Designing a nanobody against a Massilia response regulator receiver domain

The target is a response regulator receiver domain-containing protein from an unclassified Massilia, and the sequence here may be one domain of it. Its site spans helices and a loop, offering acidic side chains, exposed backbone and a patch of methionines.

Target sequence: MSSSPHRIALVENDLPTNRALARLLRAHGYAVDAFVSAEQLLTLAPGATFDCLLLDIDLDGMSGLALQEMLVHQGDRTPVIFITGRDHPEARQRATRLGCSSFLCKPVSSALLVAAIRSATAGLPLH

Starting nanobody (VHH): DVQLQASGGGSVQAGGSLRLSCVASQNISDLVAMGWYRQVPGSQRERVALIVRFIKEYAGSVEGRFTISRDNAKNSIYLQMNNLKPEDSAVYYCRAIGRTTYWGQGTQVTVSS

The two are predicted to dock like this:
């Protein structure tokens, strides 16, 4: 039985950023499912299992924070890393209360992002 | 396609209240999210309130004053707007989000000081 890489769900509404992040993560060996909205994730991947969610807070519809709150309410313990263009203390506090793994501000370096994912997926087996 | 009909706009003095309604042509239980956005001339539409299942999310500027609600039996959502301010004056749009996004026609809200 061969192992599979950790599977990341990426949610980012800005297509150039979405594609750049997906390419970067794949170059580091992750399996990446990329979505342009929280709603697209909920519609296209019901019941899908991810090792980590990488969420933009500043989404056009449902925010990344509201998505995490929904998942937590449903008992989903998948680690969440937030990426945001603005560091608002209220958003950081809410993310912390919801139990996010990391809260990162754009622009984020590849090294910082990969380190955050490694920390979030520590102890999870490869698939 | 989902068709959305928004109503309930009008003119009101500051401190007043209005209730917006949006009726969908299809069963709203099939939609991921529904909500209200607003736009003043020369600006982008901004999210005012969104409801996804049981999660309600509000813009900071309206939290505590506006309440979104859903009535699945009437295929409708509502926006109760209390303690209105001149800054709330805008065209308000109903939005439905599923695999694609749908917009209703706007309804004007005007709040005079």
């Amino acid at each position: 039985m061969s192992s599979s890489p950790h599977r990341i769900a990426l949610v980012e509404n800005d297509l150039p950023t979405n594609r750049a992040l997906a390419r970067l993560l794949r170059a580091h060996g992750y399996a990446v499912d990329a979505f342009v909205s929280a709603e697209q994730l909920l519609t296209l991947a019901p019941g899908a299992t991810f090792d980590c969610l990488l969420l933009d807070i500043d989404l056009d519809g449902m925010s990344g924070l509201a998505l995490q709150e929904m998942l937590v309410h449903q008992g989903d313990r998948t680690p969440v890393i937030f990426i945001t263009g603005r560091d608002h203390p209220e958003a950081r506090q809410r993310a912390t209360r919801l139990g996010c793994s990391s809260f990162l501000c754009k622009p984020v370096s590849s090294a910082l992002l990969v380190a955050a994912i490694r920390s979030a997926t520590a102890g999870l087996p490869l698939h | 396609d989902v068709q959305l009909q928004a109503s309930g706009g009008g003119s009101v003095q500051a401190g007043g209240s209005l209730r917006l309604s949006c009726v969908a042509s299809q069963n709203i239980s099939d939609l991921v999210a529904m909500g209200w956005y607003r736009q003043v001339p020369g600006s982008q539409r901004e999210r005012v309130a969104l409801i996804v299942r049981f999660i309600k999310e509000y813009a900071g500027s309206v939290e505590g004053r506006f309440t979104i609600s859903r009535d699945n039996a009437k295929n409708s959502i509502y926006l109760q707007m209390n303690n209105l301010k001149p800054e709330d004056s805008a065209v308000y749009y109903c939005r439905a989000i599923g695999r694609t996004t749908y917009w209703g026609q706007g309804t004007q809200v005007t709040v005079s000081s």

Residues are numbered sequentially along each chain, not by an antibody scheme. The target loop runs from D60 to S63, beside helical surfaces that carry E39, L42, T43 and L44, and A66, E69, M70 and H73. Every substitution is in the binder, and each trial is built on and compared with the best design so far. All structures and effects are computed from predictions of the binding interface, not measured.

Q: What does R99A in CDR3 do to the starting design?

A: The predicted effect is positive, and R99A is carried forward. Arginine rests against target T43, whereas alanine hydrogen bonds to T43 through its backbone and touches target L44. A smaller side chain may let the loop settle closer. Contact with target E39 also passes from binder V32 to A33.

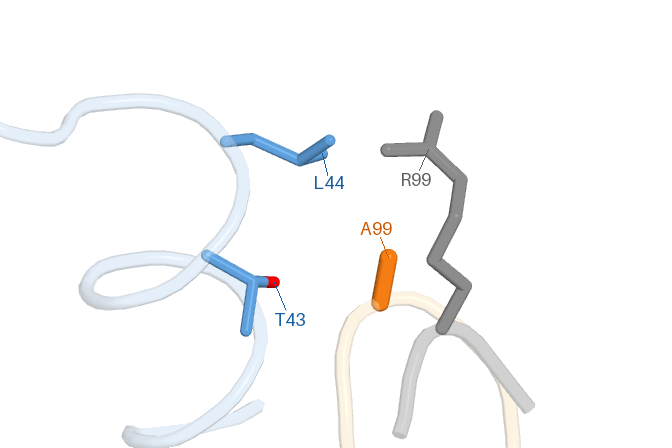
R99A beside target T43 and L44, with the old side chain gray, the new one orange and target residues blue. Each close-up shows one of several predicted models, with close polar atoms joined by dashes; some don't hold up in repeat predictions, and the text doesn't count them.

Q: How does I55V in CDR2 fare?

A: It is predicted to bind worse. Isoleucine lies across target A66, E69 and M70, and valine, one carbon shorter, no longer reaches E69. Binder A99 also loses its hold on target T43 and L44.

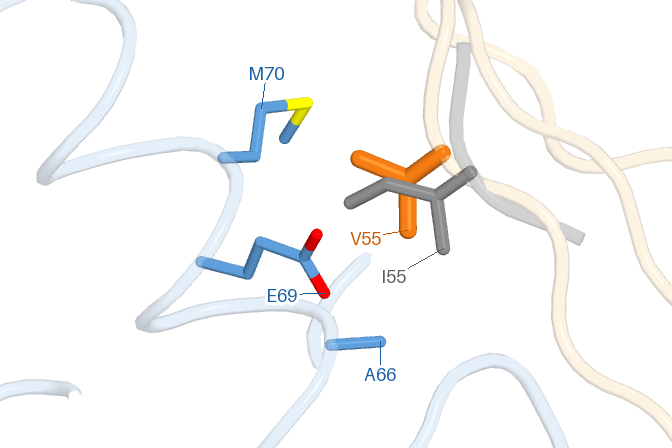
I55V with target A66, E69 and M70.

Q: What happens with R95H in CDR3?

A: The design is far less likely to bind, by the model. Arginine forms a salt bridge with target D60, while the variant cannot be placed reliably. Histidine, shorter and mostly neutral, probably cannot sustain that pairing.

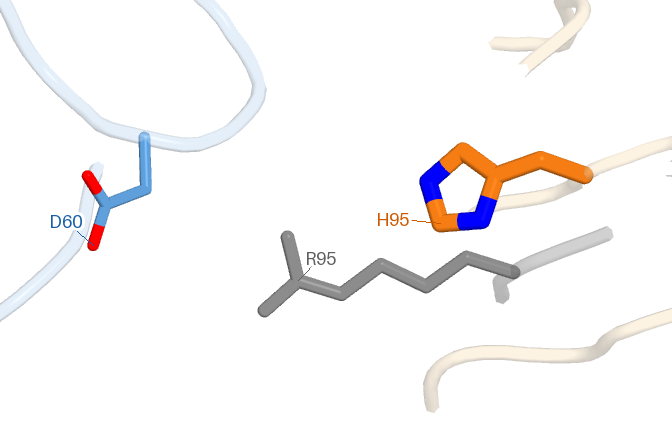
R95H with target D60.

Q: And R95G, at the same position?

A: This is predicted to be very harmful. Glycine removes the side chain that pairs with target D60, and no dependable complex emerges, again suggesting that the salt bridge anchors the binder.

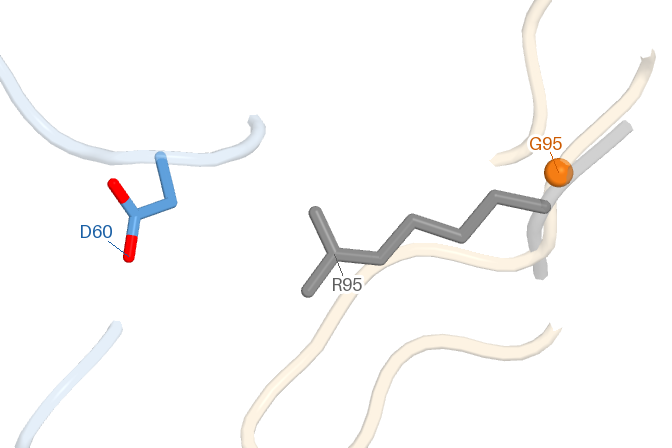
R95G with target D60.

Q: What is the effect of I97F in CDR3?

A: A weaker binder is expected. Phenylalanine keeps isoleucine's contact with target E39 and adds G61, but its bulk may displace its neighbours. Binder V32 now meets target E39 and L42, while binder A33 and A99 lose their contacts.

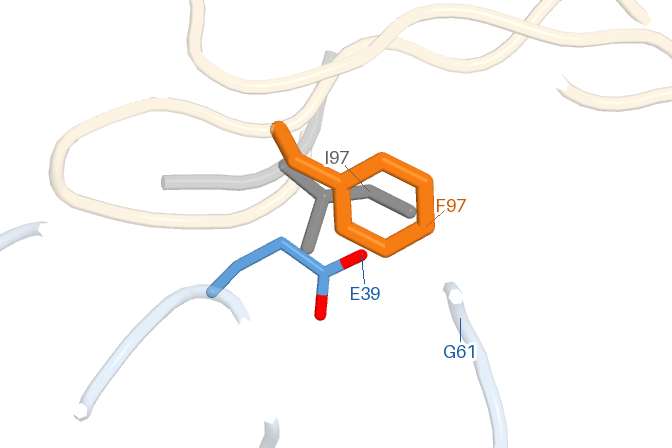
I97F with target E39 and G61.

Q: How does I55F in CDR2 compare?

A: It is predicted to be harmless, with no gain, so I55 stays. The ring adds target M62 to A66, E69 and M70, and binder R47 and R53 gain hydrogen bonds to target backbone. Losses may offset this, including binder V52 against target M70 and binder F54 against target H73.

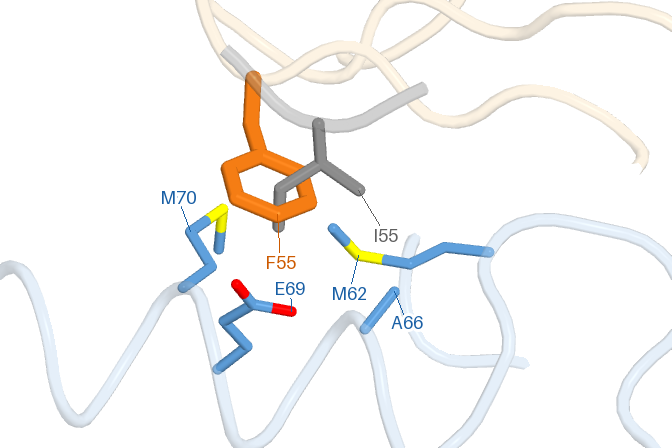
I55F with target M62, A66, E69 and M70.

Q: What comes of combining V52I in CDR2 with I97H and G98R in CDR3?

A: The predicted effect is strongly negative. Beforehand, V52 sits on target M62 and M70, I97 meets target E39, and G98 skims the same helix. Arginine might crowd that helix, but the new arrangement is too uncertain to single out any substitution.

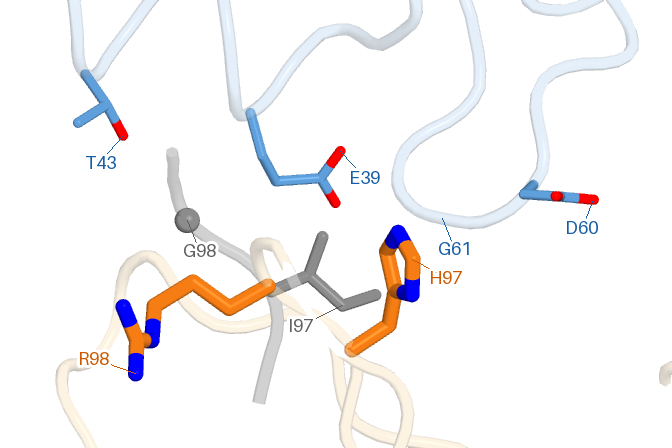
I97H and G98R with target E39, T43, D60 and G61.

Q: What about L50A in CDR2 with R95N and G98N in CDR3?

A: This design is predicted to bind far worse, and its position on the target is unresolved. It gives up the leucine covering target G61 and M62 and the arginine paired with target D60. The earlier trials suggest that losing R95 could be enough.

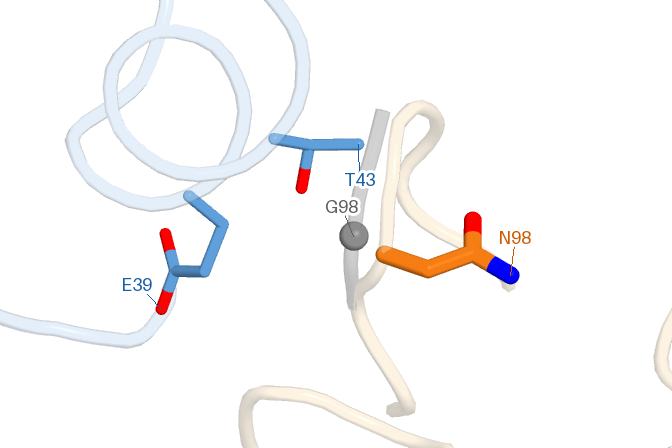
G98N with target E39 and T43.

Q: How do A33S in CDR1, R53G in CDR2 and T101S in CDR3 fare together?

A: A much stronger binder is expected, and all three are carried forward. Serine 33 keeps alanine's packing against target E39 and adds a hydrogen bond, a natural match of hydroxyl and carboxylate. R53 only grazes target Q74, and neither G53 nor either residue at 101 makes lasting contact. Binder A99 trades its hydrogen bond to target T43 for packing. The bond to E39 is a plausible cause, but no trial isolates it.

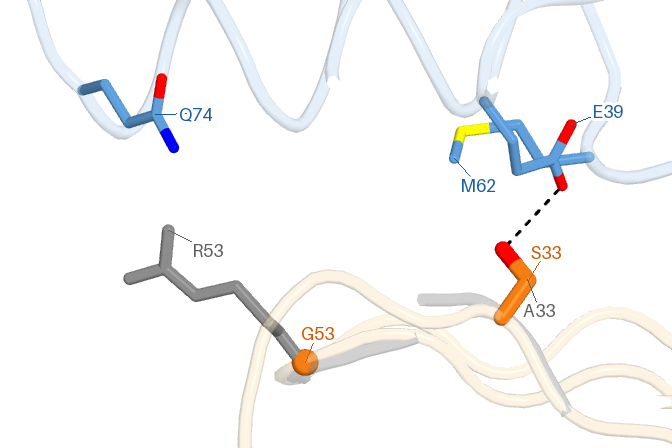
A33S and R53G with target E39, M62 and Q74.

Q: What follows from F54S and I55V in CDR2 plus I97Y in CDR3?

A: The combination is predicted to be very harmful. Serine loses phenylalanine's packing on target M70 and H73, and valine only brushes target A66 and E69. Tyrosine gains a hydrogen bond to target G61's backbone, but binder R95 loses its bond to target D60's backbone. Thinner hydrophobic cover probably contributes.

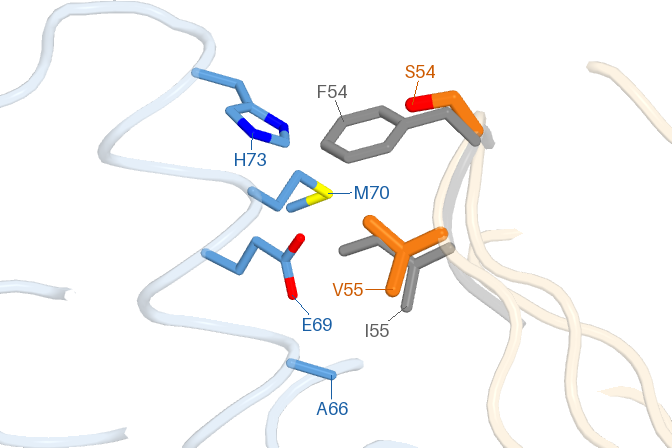
I55V and F54S with target A66, E69, M70 and H73.

Q: What does V32P in CDR1 change?

A: The predicted effect is neutral, and V32 stays. Proline meets target E39 and L42, where valine has no consistent contact at this stage. Binder R95 loses its hydrogen bond to target D60's backbone, perhaps cancelling the gain.

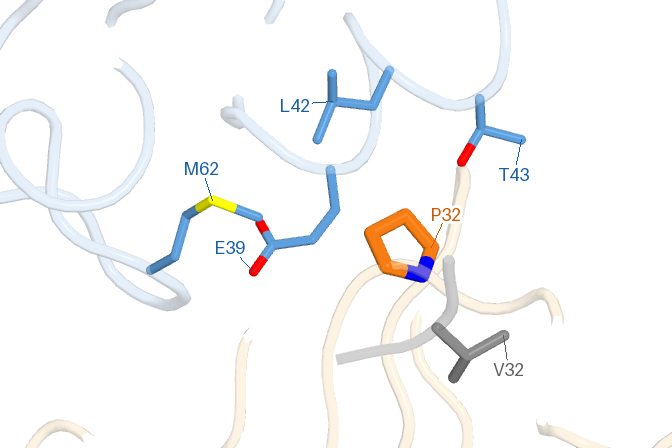
V32P with target E39, L42, T43 and M62.

Q: And V32P together with G98A and A99V in CDR3?

A: By the model, this design is less likely to bind. Proline picks up target E39, position 98 still skims the helix, and valine, like alanine, rests on target T43 and L44. These contacts do not explain the decline.

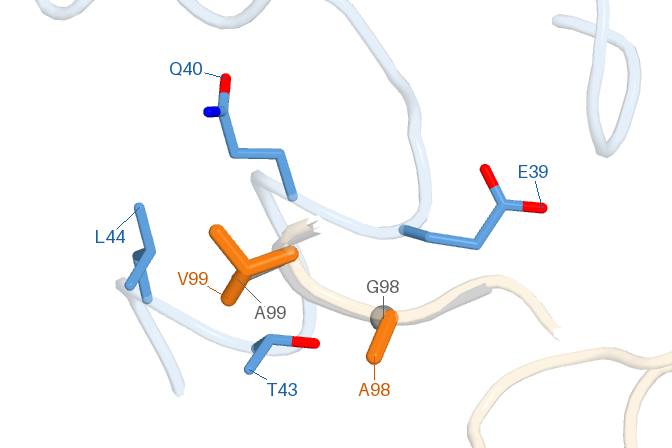
A99V and G98A with target E39, Q40, T43 and L44.

Q: How does I55H in CDR2 turn out?

A: It is predicted to bind worse. Histidine keeps none of isoleucine's packing on target A66, E69 and M70, and binder F54 loses target H73. Taken with valine and phenylalanine, this suggests the position needs both hydrophobicity and reach.

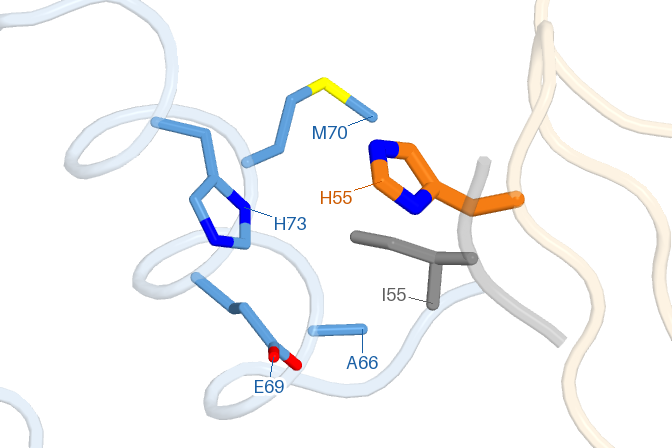
I55H with target A66, E69, M70 and H73.

Q: What happens with S33N in CDR1, E57Q in CDR2 and R95S in CDR3?

A: A far weaker binder is expected, with no trustworthy placement on the target. The original residues hydrogen bond to target E39, S63 and D60, respectively. Since replacing R95 is damaging on its own, this says little about the other two substitutions.

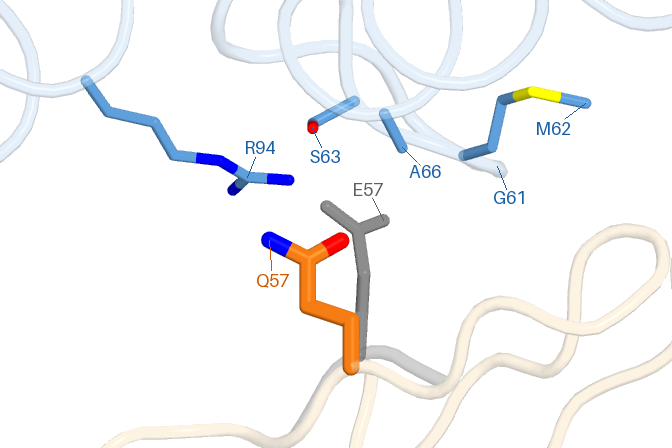
E57Q, laid onto the earlier design's pose, with target G61, M62, S63, A66 and R94.

Q: What is the effect of V52A in CDR2?

A: It is predicted to be helpful and joins the best design so far. Valine presses on target M62 and M70, whereas alanine hardly reaches them, so the contacts alone do not explain the gain. The extra room may let neighbouring residues fit more comfortably.

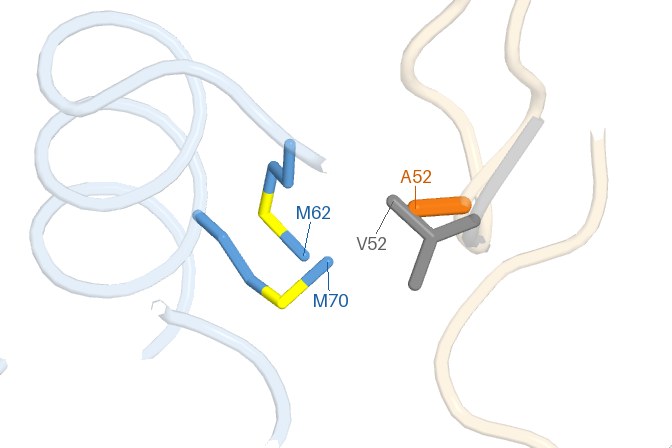
V52A with target M62 and M70.

Q: How does E57S in CDR2 fare?

A: The predicted effect is strongly negative. Glutamate hydrogen bonds to the backbone and side chain of target S63 and leans on A66, and serine seems too short to do either. Binder Y37 and R95 also lose their bonds to target D60's backbone, and binder F54 loses target E69.

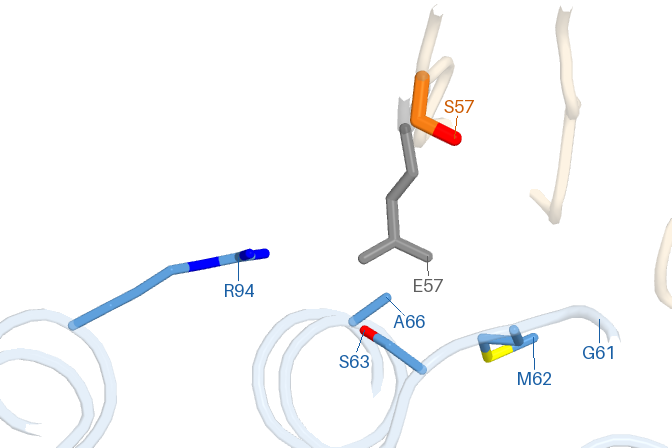
E57S with target G61, M62, S63, A66 and R94.

Q: What does I97Y in CDR3 do on its own?

A: The design is predicted to bind worse. Tyrosine keeps the contact with target E39, adds D60 and G61, and hydrogen bonds to D60's backbone. Binder R95 loses its own bond to that backbone, so the ring, like phenylalanine's, may gain contacts at a neighbour's expense.

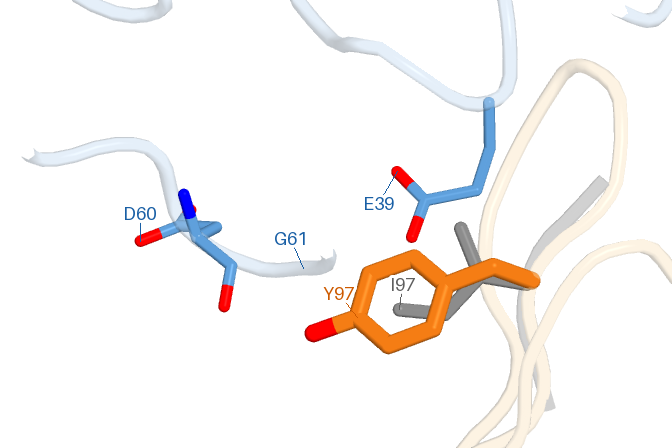
I97Y with target E39, D60 and G61.

Q: How does G98S in CDR3 compare?

A: Predicted binding is about the same, and G98 stays. Both residues only brush target S37, E39, Q40 and T43, and the hydroxyl gains no hydrogen bond to the target.

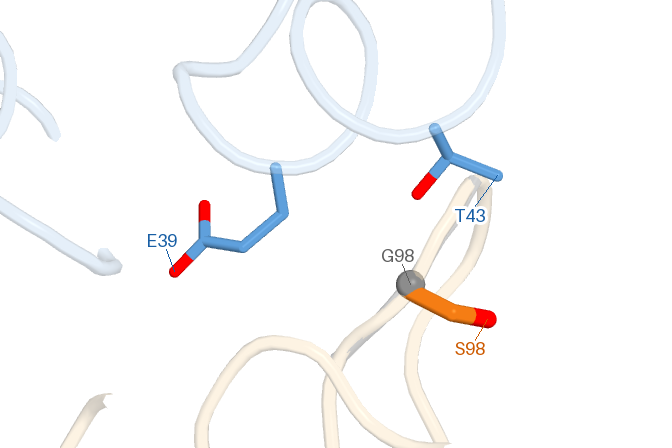
G98S with target E39 and T43.

The best design overall carries A33S, V52A, R53G, R99A and T101S. It is predicted to bind far better than the start, and its interface is modelled with confidence.

Final sequence: DVQLQASGGGSVQAGGSLRLSCVASQNISDLVSMGWYRQVPGSQRERVALIAGFIKEYAGSVEGRFTISRDNAKNSIYLQMNNLKPEDSAVYYCRAIGATSYWGQGTQVTVSS

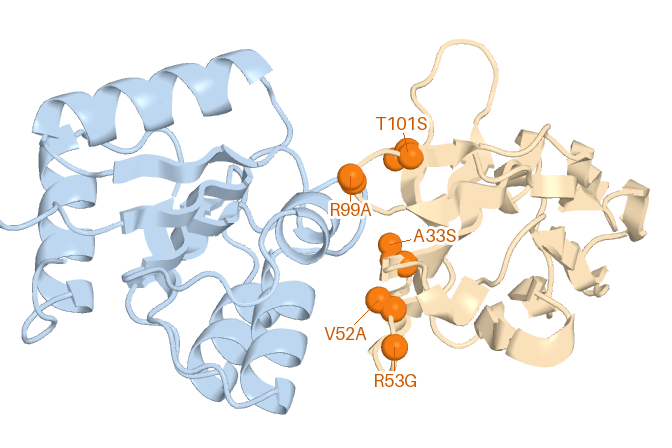
The whole final complex, with the target pale blue, the binder pale orange and side chains that differ from the start as orange spheres.

Above all, the predictions favor a polar grip on the target loop: arginine at binder position 95 for target D60, and glutamate at 57 for target S63. Framework Y37 and R47 hydrogen bond to that loop's backbone and binder L50 covers target G61 and M62, though none of these is varied alone.

On the helices, the predictions favor isoleucine or phenylalanine at binder position 55, beside F54, to cover the surface around target M70. Against target E39, they favor isoleucine at 97 and possibly serine at 33, whose benefit cannot be separated from R53G and T101S. Small residues suit the nearby binder positions: alanine at 52 and 99, and glycine or serine at 98.

They argue against replacing binder R95, shortening E57, putting a shorter or polar residue at 55, or placing an aromatic ring at 97, even when it adds contacts.